The starting design was a 121-residue nanobody set against a HicA family toxin, from a type II toxin-antitoxin system of Pseudomonadota.

Target sequence: MNGREFVRRARGYAKRTSQAFSFDARRGKGSHGVLYLGDRRTVVQHGELKPGTLRNMLRQLEIPKEDF

Starting design: QVQLQESGGGLVQAGGSLRLSCAASGRIPNIPFMGWYRQAPGKERELVATINRSGKPDYADSVRGRFTIARDNAKNTVYLQMNSLNPEDTAVYYCNAMVDKPSSPRLGQYWGQGTQVTVSS

Here is the predicted structure of the unmutated complex.
Amino acid sequence: MNGREFVRRARGYAKRTSQAFSFDARRGKGSHGVLYLGDRRTVVQHGELKPGTLRNMLRQLEIPKEDF
Amino acid sequence: QVQLQESGGGLVQAGGSLRLSCAASGRIPNIPFMGWYRQAPGKERELVATINRSGKPDYADSVRGRFTIARDNAKNTVYLQMNSLNPEDTAVYYCNAMVDKPSSPRLGQYWGQGTQVTVSS
């Protein structure tokens, strides 16, 4: 999946779990942004996410893989 | 080290409006987002709205189209304009700030003391 799809799914997870959500895109650059979920955060890179990167992002946000 | 001061609560009749303010003071580091929560008697605290440092808001469905959150970064203040109020909006409203902390995997959370909003029919 790519970074845009990750942000979309993370927003859905935040709504299902009643957690605060924010995505702070880098100002007009598009290279990456920071996603905030509750009191946690992860960097979201532009483009396709490698499986290891995706696993790390889910771990940092404490999102169970089965709920994503 | 961040103190949050809410103001603007009070009593209003249904259909009325109120504007809440929350000023952040102290050693003010990077605050990626701020927001408002509310808690009615006998209910759990619920998220109302958040706003990031670029001014992009996010709202709970229950306040859609009636509330507007805004942020003045120069004053480190967030506002909640509440229109078309109804009795179900009666609650204590809490300001919240999430603060980036270097070397920490988690944001610091800071809360105001709350301001009462009461909407009479």

Every structure and binding effect we will discuss is a computed prediction, not a measurement. Residues are numbered sequentially along each chain, without an antibody scheme.

The nanobody lay across the target's strands and neighboring loops. In CDR1, P32 and F33 rested on the target's Y36, with F33 also covering A20 and S22. In CDR2, N52 hydrogen-bonded to the target's F23 backbone, while R53 and D58 formed salt bridges with its D24 and R11. In CDR3, D100 engaged the target's Y36 and R41, and R106, L107 and Q109 gathered around its D39. This was our first working design.

## Trial 1

R53I, D58E and R106N together were a probable wash for predicted binding. The binder's E58 kept the salt bridge to the target's R11 and added packing on F21. I53 gave up the bridge to D24, and N106 those to D39 and E62, but losing the arginines also relieved like-charge encounters with the target's R27 and R40. With new contacts elsewhere, gains and losses may have cancelled. The working design stayed.

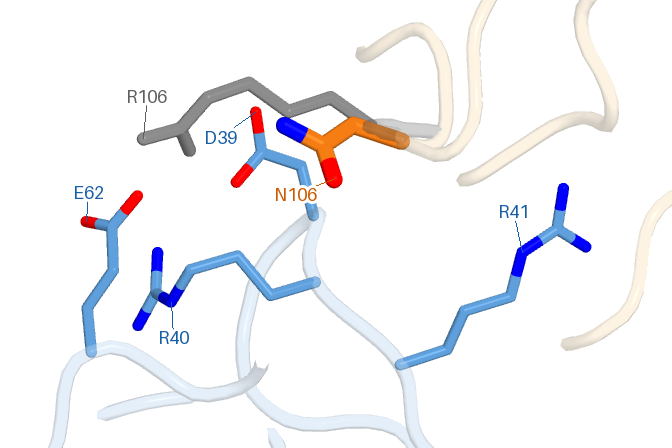
R106N beside the target's D39, R40, R41 and E62, with the old side chain gray, the new one orange and target residues blue. Here and below, any dashes link polar atoms that lie close in one sampled model; the text goes by what most predictions agree on, which may be fewer bonds.

## Trial 2

Following R53H and L107E, the binder was predicted to bind more weakly, and we kept neither. No reliable pose emerged. The binder's L107 had packed on the target's Y36 and D39, so glutamate there plausibly put an acid beside an acid, though R53H could also have contributed.

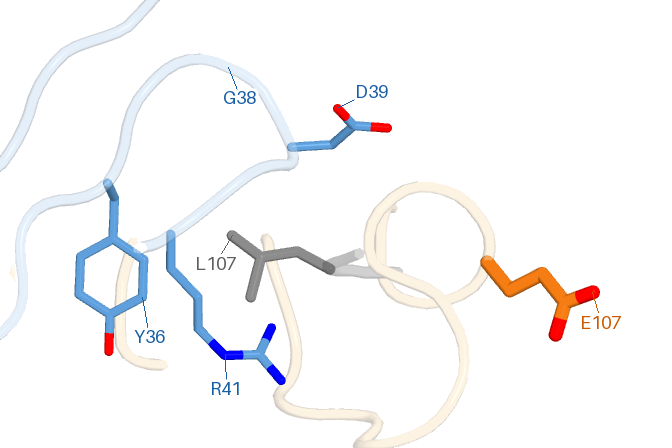
L107E laid onto the earlier design's pose, near the target's Y36, G38, D39 and R41.

## Trial 3

So here was the deal with P32G and N52G: predicted binding was about the same. The glycines only grazed the target's Y36 and S22, and the hydrogen bond to its F23 was gone. The binder's L47 reached A20 and its R53 bonded to Y36, perhaps compensating. Neither original side chain seemed essential, but we left the working design alone.

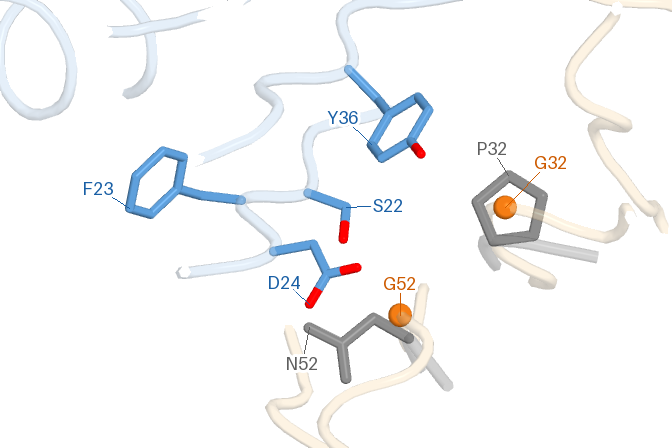
N52G and P32G with the target's S22, F23, D24 and Y36.

## Trial 4

Predicted binding strength for M98T with R106H seemed level with the working design, which we retained. Binder position 98 only brushed the target's G38, before and after. H106 still packed on the target's D39 and R40, trading two salt bridges for a hydrogen bond to D39. Those bridges again looked dispensable.

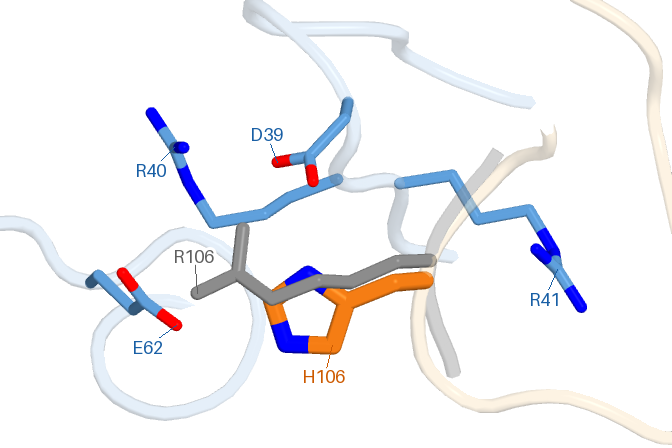
R106H among the target's D39, R40, R41 and E62.

## Trial 5

The computed effect of T50P, D100Y and L107P was unfavorable for binding, and we dropped them. The complex could not be placed with confidence. Tyrosine removed the binder acid that paired with the target's R41, and proline at 107 lacks the amide hydrogen that may have served the backbone bond to D39. T50P might also have distorted the binder's own strand.

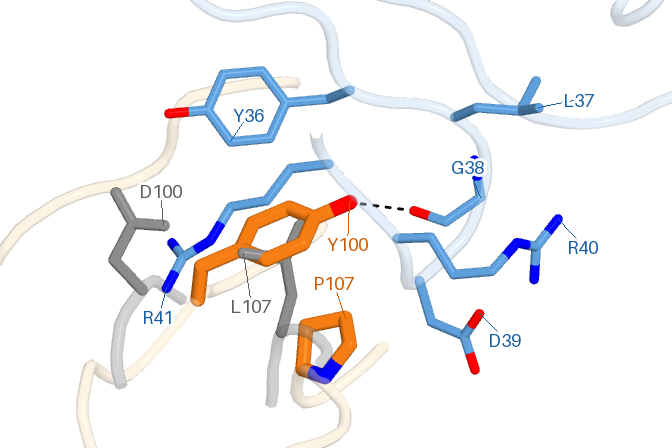
D100Y and L107P alongside the target's stretch from Y36 to R41.

## Trial 6

R53K, D100A and R106S were a probable impairment in the model, and were set aside. No dependable pose remained. Binder positions 53 and 106 had already tolerated other changes, so suspicion fell on D100A, which could neither pair with the target's R41 nor hydrogen-bond to Y36. That was only an inference.

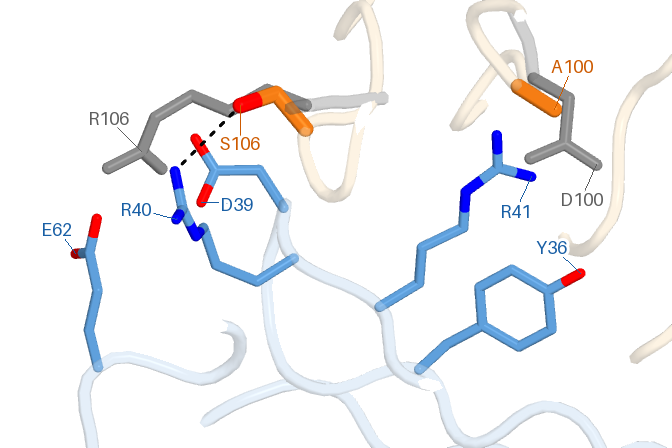
R106S and D100A near the target's Y36, D39, R40, R41 and E62.

## Trial 7

Following N52R and Y59D, predicted binding was weaker, so the working design stood. The pose became uncertain. The binder's N52 had sat against the target's F23 backbone, where a long arginine may not fit. Its Y59 had only skimmed the target's K15, so contacts said little about that mutation.

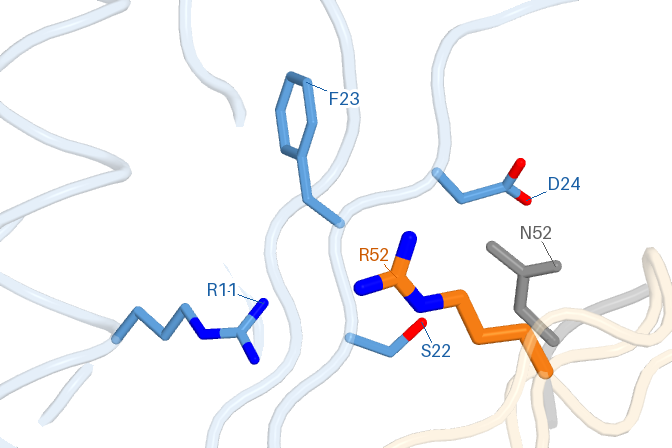
N52R with the target's R11, S22, F23 and D24.

## Trial 8

With T50S and N52H, the story was worse predicted binding, and both were discarded. There was no convincing pose. The binder's T50 had only lightly touched the target's A20 and F21. Position 52 had accepted glycine but fared poorly with arginine and histidine, suggesting limited room, although each came with another mutation.

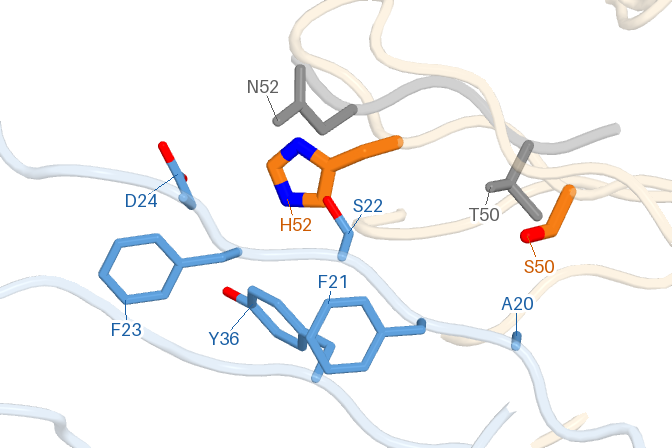
N52H and T50S near the target's A20 to D24 and Y36.

## Trial 9

Binding for D58T, M98R and L107K was predicted to be weaker than for the working design, which we kept. Docking was unresolved. The binder lost its acidic partner for the target's R11 and gained two positive charges facing an arginine-rich surface. Lysine might have suited the target's D39, but it displaced the leucine on Y36.

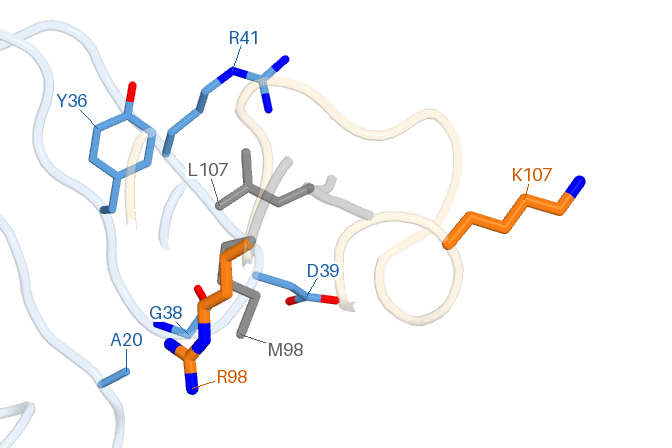
L107K and M98R laid onto the earlier design's pose, with the target's A20, Y36, G38, D39 and R41.

## Trial 10

P32V, F33V and L107Y had an unfavorable predicted effect and went no further. The model settled on no trustworthy arrangement. All three binder positions had packed on the target's Y36. Valine at 33 probably could not span A20, S22 and Y36 as the ring had, while tyrosine at 107 may have crowded the site.

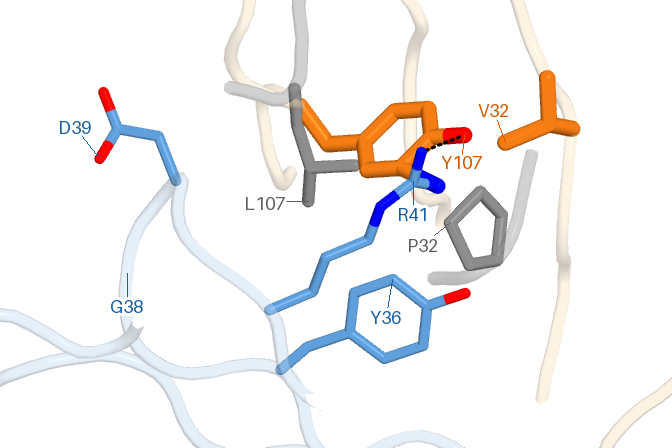
L107Y and P32V by the target's Y36, G38, D39 and R41.

## Trial 11

M98L with R106H was a probable setback for computed binding, and we passed over it. No clear pose formed. R106H had been neutral alongside M98T, which pointed to the binder's L98, at least in this pairing. Methionine there had hardly met the target's G38, so the contacts did not explain it.

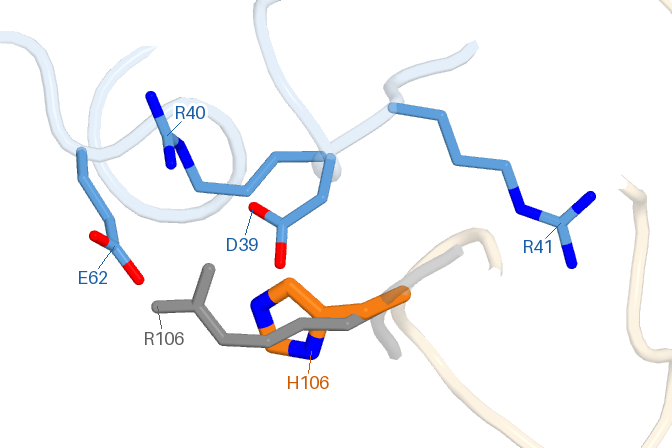
R106H near the target's D39, R40, R41 and E62.

## Trial 12

After P32L, D100S and L107Y, the binder was expected to bind more weakly, and the working design held. The pose was again unreliable. Serine removed the charge facing the target's R41, while two larger binder side chains may have competed for space at Y36. We could not apportion the blame.

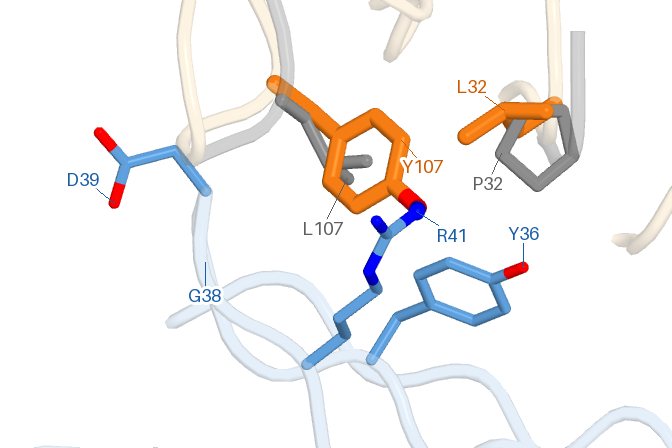
L107Y and P32L with the target's Y36, G38, D39 and R41.

## Trial 13

Here was the deal with P32S and F33Y: predicted binding was far better, and this became the working design. The binder's S32 still packed on the target's Y36. Y33 preserved the ring's packing on A20, S22 and Y36, and added a hydrogen bond to the G38 backbone, presumably through its hydroxyl. Elsewhere, the binder's L47 met A20, and its N52 gained a hydrogen bond to S22 and packing on D24. Adding a polar anchor without sacrificing packing was an attractive explanation, but the two mutations were never separated.

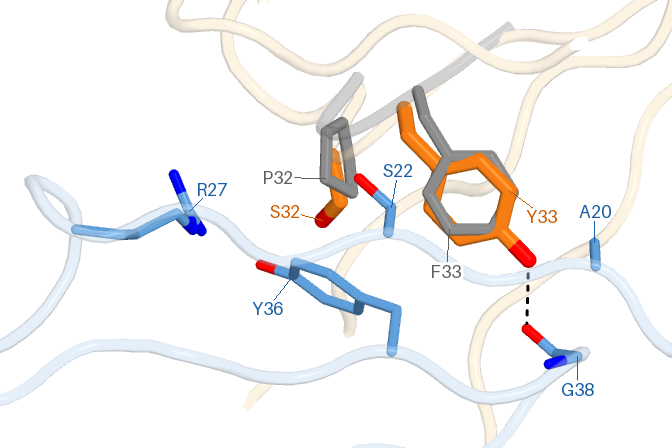
F33Y and P32S with the target's A20, S22, R27, Y36 and G38.

## Trial 14

Predicted binding for S54H, M98Y and D100E fell below that of the new working design, so we did not adopt the set. The binder's H54 kept a hydrogen bond to the target's D24, and Y98 extended its packing from D39 to A20 and G38. E100 kept the bridge to R41 and added R27 and Y36 as partners. However, the binder's N52 lost its contacts with S22 and D24. The larger side chains may have disturbed the fit of CDR2, despite their own extra contacts.

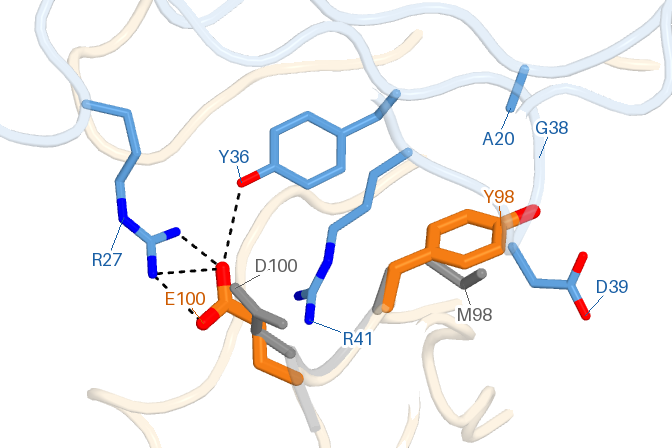
D100E and M98Y with the target's A20, R27, Y36, G38, D39 and R41.

## Trial 15

The computed effect of S104D and Q109N was strongly unfavorable, and both were rejected. No credible pose survived. The binder's S104 had bonded to the target's R41 through its backbone, so aspartate may have changed the loop's shape. The shorter N109 may also have fallen short of the target's D39, where glutamine had packed.

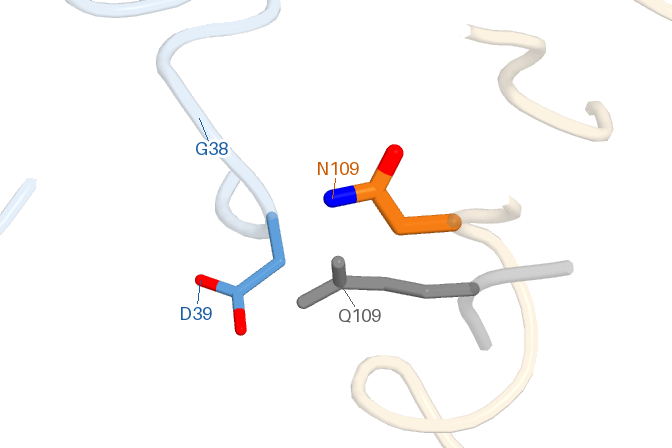
Q109N beside the target's G38 and D39.

## Trial 16

N30S, M34N and M98Y were a probable improvement in predicted binding, and all three entered the working design. Binder positions 30 and 34 made no lasting target contact before or after. Y98 packed on the target's G38 as well as D39, plausibly because a flat ring lies well against glycine. Yet M98Y had also appeared in a weaker variant, and the other two mutations might have shaped CDR1, so credit belonged to the set.

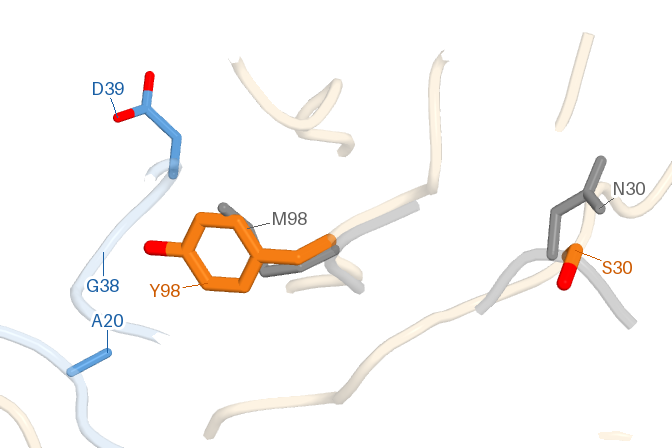
M98Y and N30S, with the target's A20, G38 and D39.

## What this target wants

That last design was the best overall. It carried N30S, P32S, F33Y, M34N and M98Y, had a confidently modelled interface, and was predicted to bind far better than the start.

Final design: QVQLQESGGGLVQAGGSLRLSCAASGRIPSISYNGWYRQAPGKERELVATINRSGKPDYADSVRGRFTIARDNAKNTVYLQMNSLNPEDTAVYYCNAYVDKPSSPRLGQYWGQGTQVTVSS

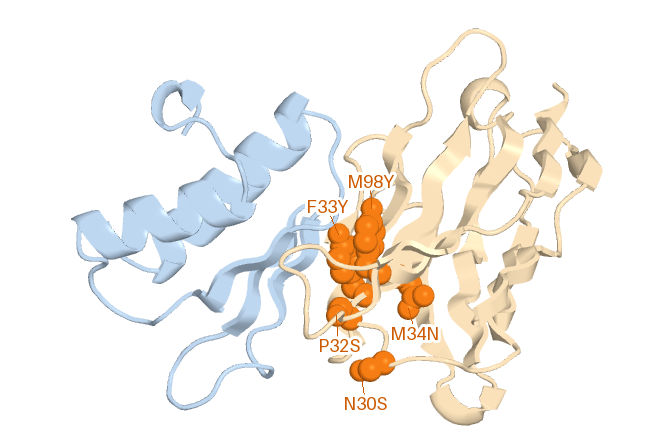
The whole final complex, with the target pale blue, the binder pale orange and side chains that differ from the start as orange spheres.

The predictions favored covering the target's A20, S22 and Y36 to D39 with close packing and backbone hydrogen bonds. On the binder, that meant tyrosine at 33 beside a small residue at 32, leucine at 107, and, in the right company, tyrosine at 98. Compact polar residues at 52 and 54 suited the target's S22 to D24. Acids answered its positive charges, with the binder's D58 pairing with R11, D61 with K15, and D100 with R27 and R41. Binder positions 53 and 106 appeared more forgiving.

The predictions disfavored every variant that replaced the binder's L107 or D100, enlarged position 52, shrank the ring at 33, or changed S104 and Q109 together. Those mutations always came in groups, so they mark places for caution rather than proven individual effects.